Researcher: The target is the ribonuclease VapC from Nitrospirales: MNRPFLIDSDVLIDYLKGFDLACDLMETHIDRIGLSVITIAEIRAGIKGREEEQAFEQFLSAIPHYDVTRTIAEMGGDWVRQFGRSHGVEIPDALIAATAATHNLELKTLNTKHYPMIKDLAQAYQKS

The starting nanobody, numbered sequentially, is: EVQLVESGGGLVQTGGSLRLSCTASGSISSLFDMGWYRQVPGTQYELVAGIVTFSSPNYEDSVKGRFTISRDNAKNTLYLQMNSLKPEDTGMYYCAGKEFLRRVYSWGQGTQVTVSS

Here is the predicted structure of the unmutated complex.
């Protein structure tokens, strides 16, 4: 079985805005798509009105999402201690990485430099 | 799955206005990418105006400033307000939309717009 995807905020934003490479990724792999609750929070923080809110709720109803558990929180915190000064790793990205590790998910992101703890991470696609 | 039905076409003189409506059988909010397309018989379809929920509307250059796309989720309807109509705007107008995580657009059957000189 192919590993499920964990979709990072940058890829999800591109998808929601209709960017074709993000659409291709998401739509080709519909049965593998999932989100961290951290990513949900990041998108909701940018919602501009009721229409966007309703649309995002419709999207969320179609896919699984992953909570931040104590184990994930501890792992993410440890990675901030390890990589915070050297790589600028902050809590949101560390929790996303810990979610991916805990559930054996393939992280889909454009900001690979934010995830030094993830071995062999490649950009999900190139934007130009 | 989602059925789209256009209305509001007709015959109008140059400089006139029309408002096209597109009503969905299901919830229109599930169609995050919608648009109006037009075709003169024997030509290819062209996008006239598009709306993606999380982006600004976009318009074909020849209709900018004259046409306005909008949608009303409460009425389950997508609109195209067409002002300052020209004979070259004549054609069959189609509503199309794509659901989240679907590859294929749903299309209506079209509504005829005829602009007389």

Modeller: All structures and binding effects here are model predictions, so experiments might show something different.

Researcher: The first round makes Val52→Asp/Phe54→Arg/Leu101→Met in the binder. Val52 rests against target Lys17, and Phe54 against target Leu16, Glu52, Ala55 and Phe56. Leu101 sits among target Tyr15, Met26, Ile30 and Phe59, its backbone hydrogen-bonded to Tyr15. Is this likely to strengthen binding?

Modeller: No, it probably weakens it greatly, and the starting sequence remains the working design. No reliable pose emerges. Putting charges against a largely nonpolar surface may be costly.

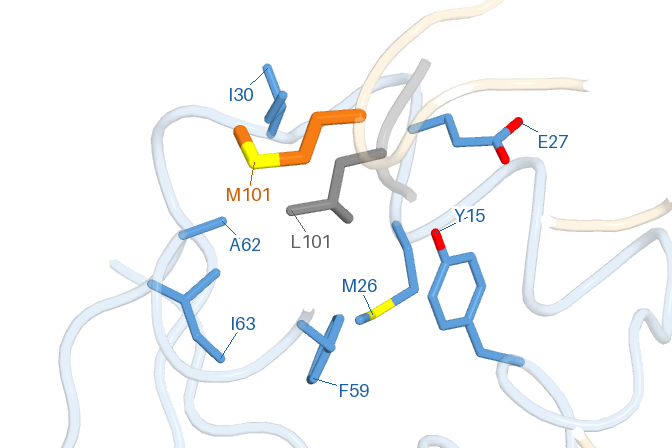
Leu101→Met overlaid on the earlier pose, with the old side chain gray, the new one orange, and target residues including Tyr15, Met26 and Phe59 blue. Dashes in these pictures mark polar contacts in a single prediction; the description keeps to bonds found in a majority of the models.

Researcher: Next is Ser55→Phe/Leu101→Asn. Ser55 grazes target Lys17, while Leu101 occupies that hydrophobic patch. Does this variant bind less or more avidly?

Modeller: Far less avidly, by prediction, with no dependable pose. Polar asparagine is probably a poor match for leucine's greasy surroundings.

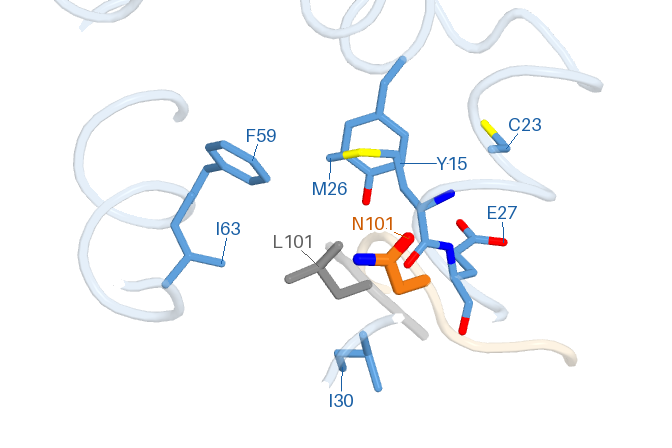
Leu101→Asn overlaid on the earlier pose, near target Tyr15, Met26, Ile30 and Phe59.

Researcher: Phe54→Leu/Arg102→Lys replaces the ring beside target Leu16 and Phe56, and an arginine that brushes target Glu27. Is binding tightened or loosened?

Modeller: Seemingly neither in the model, so neither edit is kept. Leu54 holds target Leu16 and Glu52 but loses Ala55 and Phe56, and Lys102 stays peripheral. Gains elsewhere, including a hydrogen bond from binder Asn73 to target Gln54, may offset the lost packing.

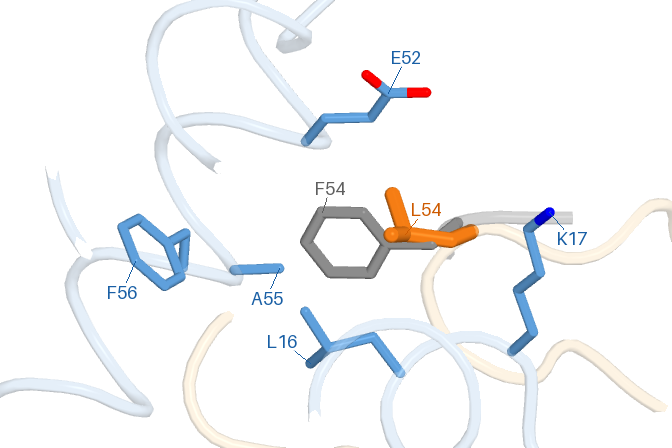
Phe54→Leu beside target Leu16, Glu52, Ala55 and Phe56.

Researcher: Would you expect Ser29→Gly/Phe100→Leu/Arg102→Glu to help engagement? Phe100 lies against target Tyr15, Leu16, Ala55 and Phe59, whereas Ser29 and Arg102 only skim target Gln58 and Glu27, respectively.

Modeller: No, I expect it to hinder engagement severely. The binder cannot be placed with confidence. Leucine may underfill the ring's space, and the new glutamate may repel target Glu27.

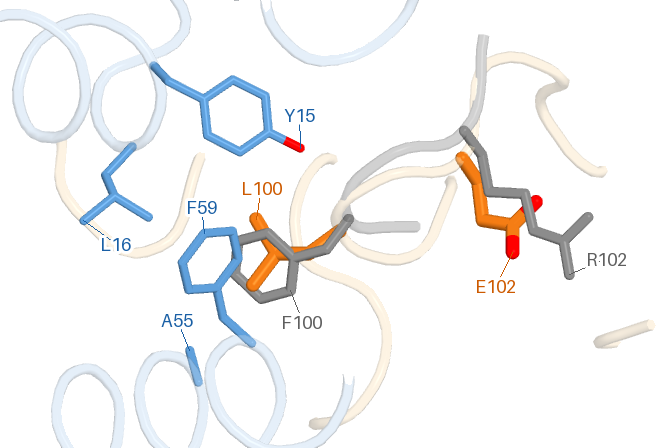
Phe100→Leu/Arg102→Glu with target Tyr15, Leu16, Ala55 and Phe59.

Researcher: Ser30→His/Phe54→Tyr changes a serine just reaching target Gln58 and adds a hydroxyl to the ring against target Leu16 and Phe56. Is stronger binding likely?

Modeller: No, it is predicted to be weaker. Yet His30 packs against target Gln58 and forms a backbone hydrogen bond, while Tyr54 hydrogen-bonds to the backbone of target Glu52 and Phe56. These contacts don't explain the decline.

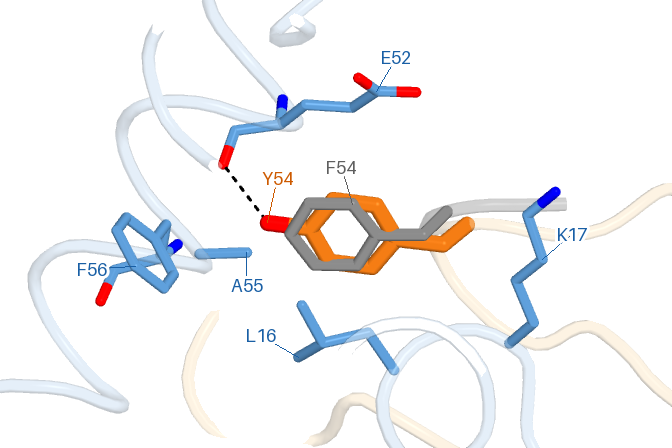
Phe54→Tyr among target Leu16, Lys17, Glu52, Ala55 and Phe56.

Researcher: Take Val52→Thr/Thr53→Tyr/Phe100→Ile. Val52 meets target Lys17, Thr53 meets target Glu51, Glu52 and Ala55, and Phe100 bridges the target helices bearing Tyr15 and Phe59. Less avid or more?

Modeller: Less avid, as modelled. Thr52 only grazes target Leu16, Tyr53 keeps target Glu51 and Ala55, and Ile100 loses target Leu16 and Ala55. Binder Arg71 and Arg103 also lose polar links to target Glu51 and Thr28. Thinner packing may be responsible.

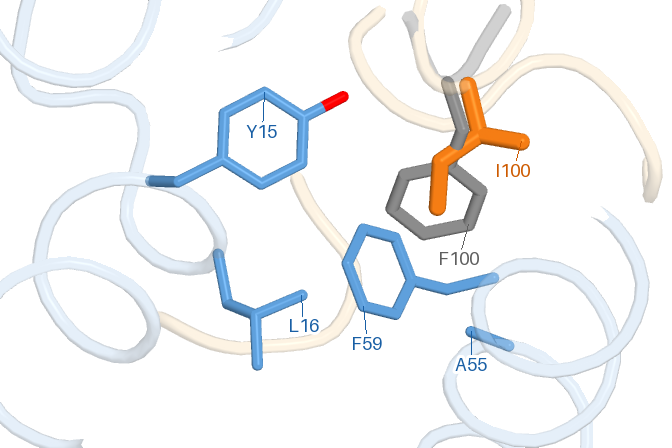
Phe100→Ile beside target Tyr15, Leu16, Ala55 and Phe59.

Researcher: Phe54→Tyr/Phe100→Tyr/Arg103→Tyr alters both rings touching target Leu16 and Ala55, plus an arginine that leans on target Glu27 and hydrogen-bonds to Thr28. Is binding tightened or loosened?

Modeller: Greatly loosened, by the look of the prediction, which settles on no pose. Burying two hydroxyls could be costly, as could removing a positive charge beside an acidic helix.

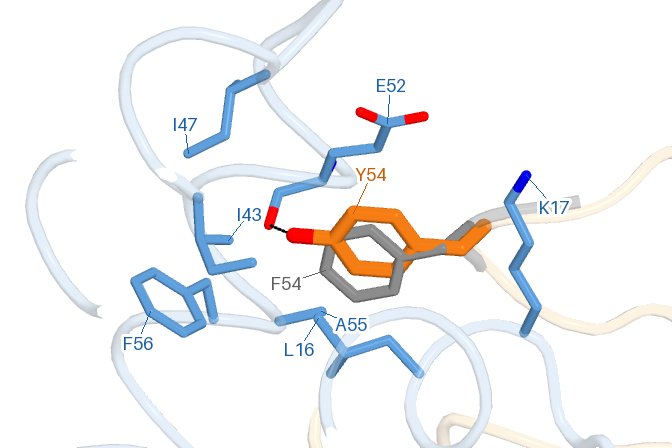
Phe54→Tyr with target Leu16, Ile43, Ile47 and Phe56.

Researcher: Should Phe54→Tyr/Leu101→Tyr help engagement? Both original residues have hydrophobic partners, Phe54 in target Leu16 and Phe56, and Leu101 in target Met26 and Ile30.

Modeller: No, engagement is expected to suffer badly, and there is no trustworthy pose. Tyrosine may be too polar at either site and the wrong shape for leucine's.

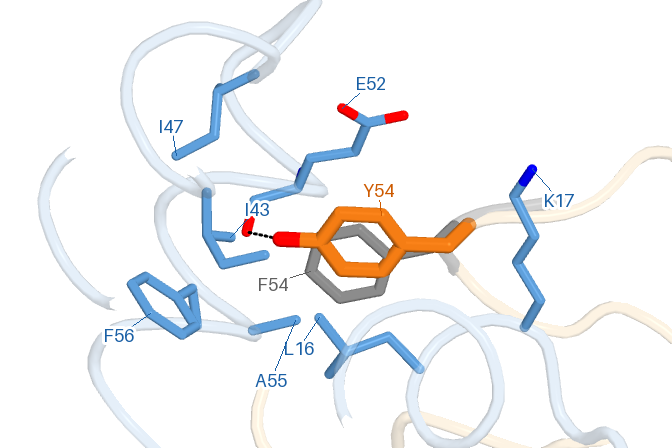
Phe54→Tyr near target Leu16, Lys17, Glu52 and Phe56.

Researcher: Phe54→His/Ser55→Arg/Arg103→His changes the ring on target Leu16, the serine near target Lys17 and the arginine bonded to target Thr28. Is it likely to strengthen binding?

Modeller: No, predicted binding is much weaker. Without a firm pose I can only infer that histidine replaces neither residue well, and that Arg55 may repel target Lys17.

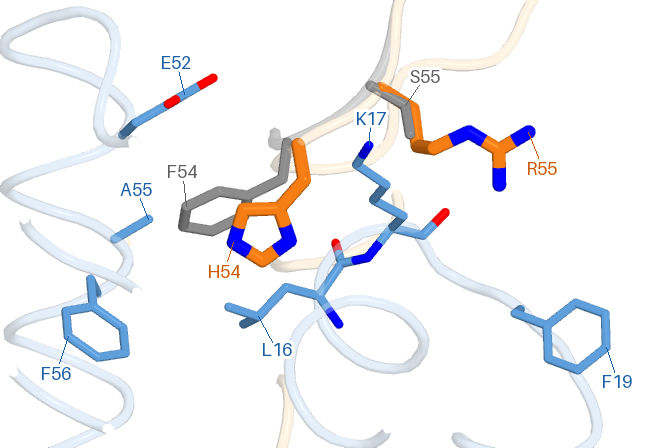
Phe54→His/Ser55→Arg overlaid on the earlier pose, near target Leu16, Lys17 and Phe56.

Researcher: In Phe32→Leu/Ser56→Asp, Phe32 of CDR1 rests on target Tyr15, and Ser56 of CDR2 has no lasting contact. Does the variant bind less or more avidly?

Modeller: Far more avidly, by prediction, and it becomes the working design. Leu32 touches both target Tyr15 and Leu16, while Asp56 finds no steady partner. Binder Ser29 and Asn73 pick up target Gln54, as Thr53 and Arg71 release target Glu51. Leucine may let the binder seat better, though the two edits' effects cannot be separated.

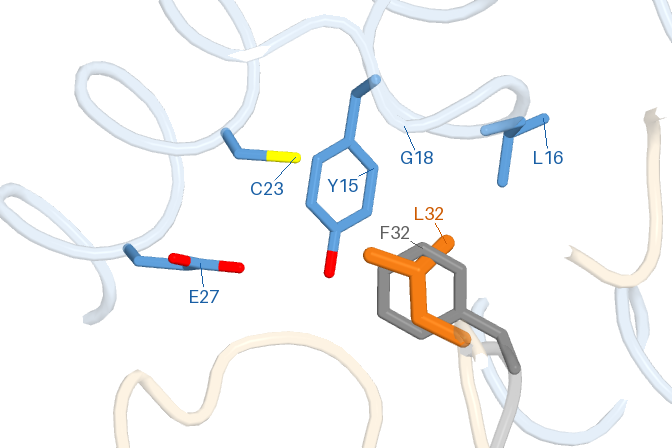
Phe32→Leu beside target Tyr15, Leu16, Gly18 and Cys23.

Researcher: On that background comes Ser55→Arg/Leu101→Asp/Arg102→Asn. Ser55 now hydrogen-bonds to the backbone of target Lys17, Leu101 still nestles by target Met26 and Phe59, and Arg102 skims target Glu27. Tightened or loosened?

Modeller: Sharply loosened, the model suggests, with no convincing pose. Burying aspartate in a hydrophobic patch is a plausible cause.

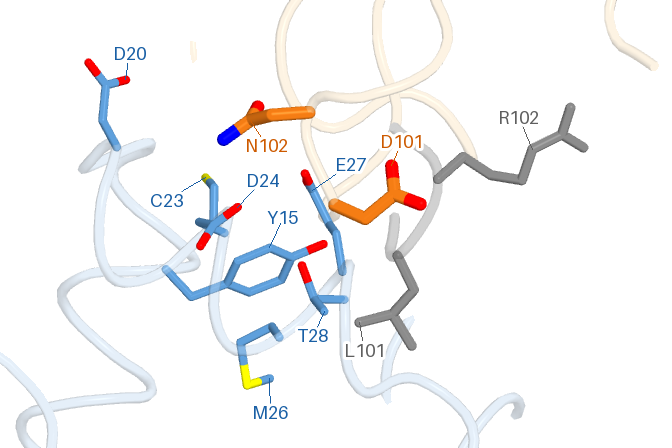
Leu101→Asp/Arg102→Asn overlaid on the earlier pose, near target Tyr15, Met26 and Glu27.

Researcher: Would you expect Val52→Gln/Phe100→Trp to help? Val52 touches target Lys17, and Phe100 now contacts target Tyr15, Ala55 and Phe59.

Modeller: No, I expect it to hinder engagement greatly. The pose is unresolved, but tryptophan may be too bulky between the helices, and glutamine may sacrifice valine's compact packing.

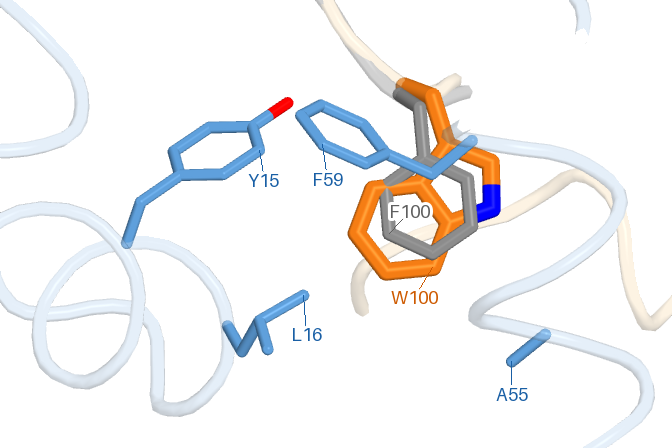
Phe100→Trp with target Tyr15, Leu16, Ala55 and Phe59.

Researcher: Is Ser29→Asn/Arg103→Tyr likely to strengthen binding? Ser29 lies against target Gln54, and Arg103 engages target Glu27 and Thr28.

Modeller: No, a large weakening is predicted. Asn29 adds a hydrogen bond to target Gln54, while Tyr103 stays against target Glu27 but loses the Thr28 bond. Losing that bond and arginine's charge probably outweighs the gain.

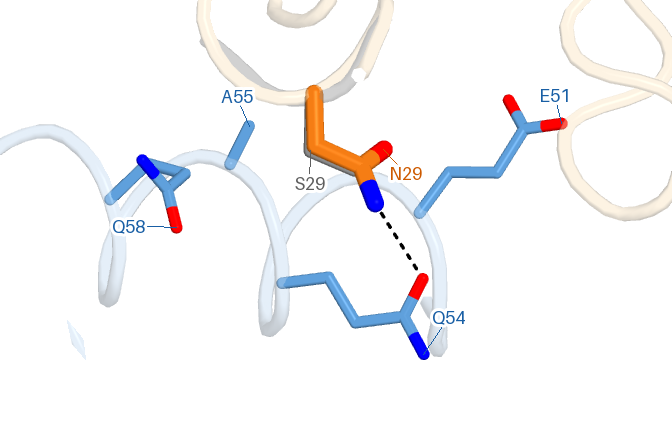
Ser29→Asn near target Glu51, Gln54, Ala55 and Gln58.

Researcher: Val52→Tyr/Leu101→Val enlarges the residue on target Lys17 and shortens the one among target Tyr15, Met26, Ile30 and Phe59. Less avid or more?

Modeller: Much less avid in the prediction, and no pose is secure. Valine may not reach far enough into the patch, and tyrosine may crowd the target's lysine.

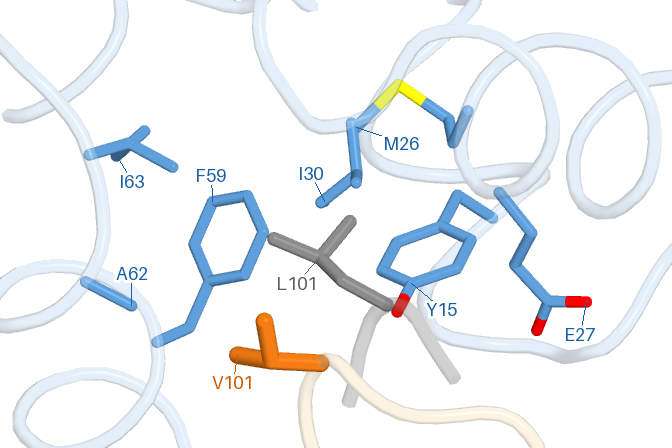
Leu101→Val among target Tyr15, Met26, Ile30 and Phe59.

Researcher: With Ser30→Asn/Ser55→Tyr, is binding tightened or loosened? Ser30 brushes target Gln58, and Ser55 bonds to the backbone of target Lys17.

Modeller: Loosened, going by the model. Asn30 still hardly reaches the glutamine, and Tyr55 lies against the lysine without the hydrogen bond, which may be a poor trade.

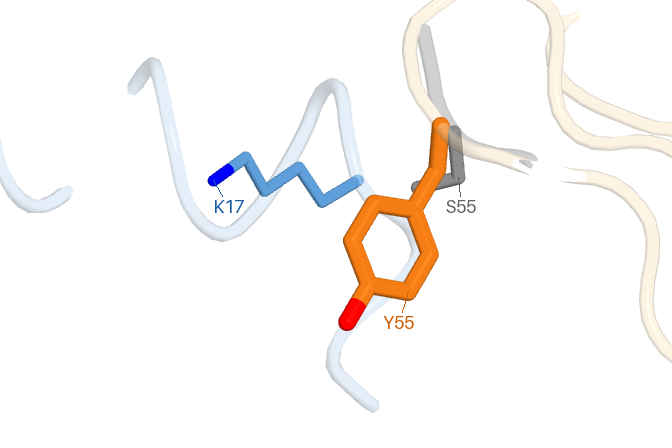
Ser55→Tyr beside target Lys17.

Researcher: Should Phe54→Leu/Arg103→Tyr help engagement? Phe54 contacts target Leu16, Glu52, Ala55 and Phe56, and Arg103 contacts target Glu27 and Thr28.

Modeller: No, it is expected to hinder it severely. Leu54 keeps target Leu16 and Glu52 and adds a backbone-to-backbone hydrogen bond with Leu16, but Tyr103 again lacks the bond to target Thr28. Since Leu54 appears in an earlier neutral variant, the arginine's loss is the likelier cause.

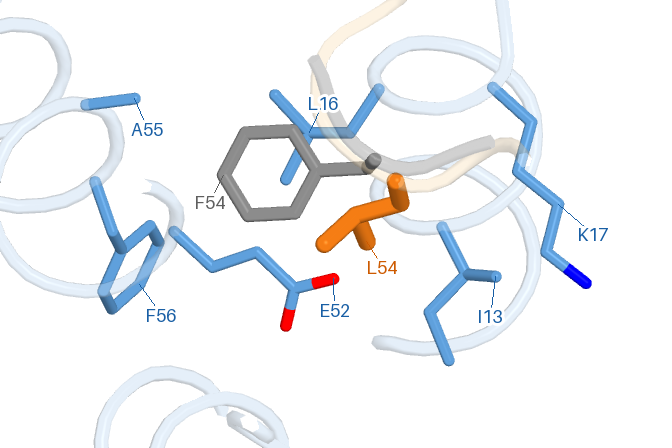
Phe54→Leu with target Ile13, Leu16, Glu52 and Phe56.

Researcher: In Ser29→Leu/Thr53→Leu/Lys98→Arg, Ser29 touches target Gln54, Thr53 touches target Ala55, and Lys98 forms a salt bridge with target Glu27. Is stronger binding likely?

Modeller: No, the prediction is weaker binding. Leu53 keeps its partner, and Arg98 keeps the bridge while adding target Cys23. Leu29 and binder Asn73 both switch from target Gln54 to Glu51, so the larger side chains may shift the binder unfavorably.

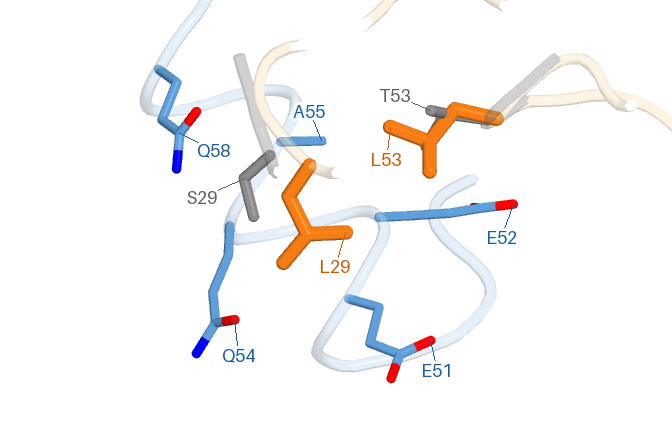
Ser29→Leu/Thr53→Leu near target Glu51, Gln54 and Ala55.

Researcher: Consider Asp33→Lys/Thr53→Val/Phe54→Leu. Asp33 has no stable contact, Thr53 rests on target Ala55, and Phe54 spans target Leu16, Glu52, Ala55 and Phe56. Does this bind less or more avidly?

Modeller: More avidly, as modelled, making it the working design. Lys33 reaches target Gly18, and Val53 keeps target Ala55. Leu54 packs against target Leu16 and Glu52, again with the backbone bond to Leu16, and binder Arg71 now touches target Glu51. The charge reversal may suit this acid-rich site, but no single edit can take the credit.

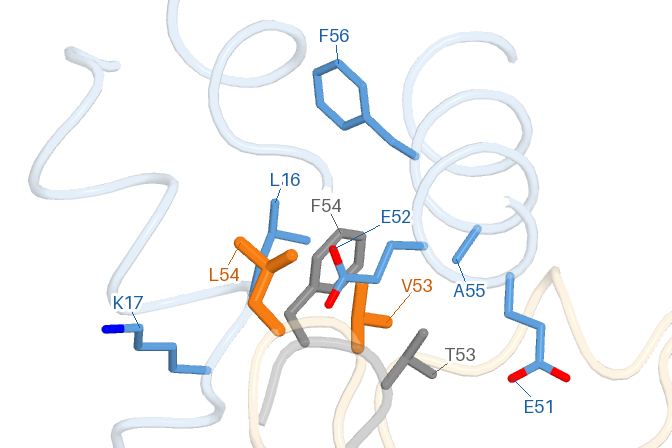
Thr53→Val/Phe54→Leu beside target Leu16, Glu51, Glu52 and Ala55.

Researcher: Which design is best overall?

Modeller: The one carrying Phe32→Leu/Asp33→Lys/Thr53→Val/Phe54→Leu/Ser56→Asp, which has a confidently modelled interface and is predicted to bind far better than the start: EVQLVESGGGLVQTGGSLRLSCTASGSISSLLKMGWYRQVPGTQYELVAGIVVLSDPNYEDSVKGRFTISRDNAKNTLYLQMNSLKPEDTGMYYCAGKEFLRRVYSWGQGTQVTVSS

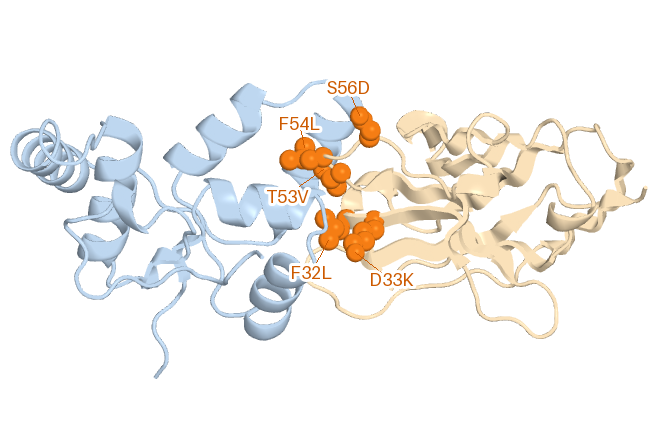
The whole final complex, with the target pale blue, the binder pale orange, and side chains that differ from the start as orange spheres.

Researcher: What does this target want from a binder?

Modeller: The edits all come in groups, so preferences at single positions are inferences. In CDR3, the predictions favor Phe100 and Leu101 on the hydrophobic surface formed by target Tyr15, Met26, Ile30, Ala55 and Phe59. Shape seems to matter as well as greasiness, since even variants with nonpolar replacements fare worse. Positive charges flank this pair: Lys98 pairs with target Glu27, and Arg103 forms a salt bridge with target Asp24 and a hydrogen bond to Thr28.

In CDR1 and CDR2, they favor modest aliphatic side chains, namely Leu32, Val52, Val53 and Leu54, against target Tyr15, Leu16, Lys17, Glu52 and Ala55, with Lys33 beside target Gly18. Framework Arg71 and Asn73 add support at target Glu51 and Gln54.

The predictions argue against replacing binder Val52, Phe100, Leu101 or Arg103, putting polar or charged groups at binder position 54, or enlarging the binder's serines at 29, 30 and 55, even where that adds a contact.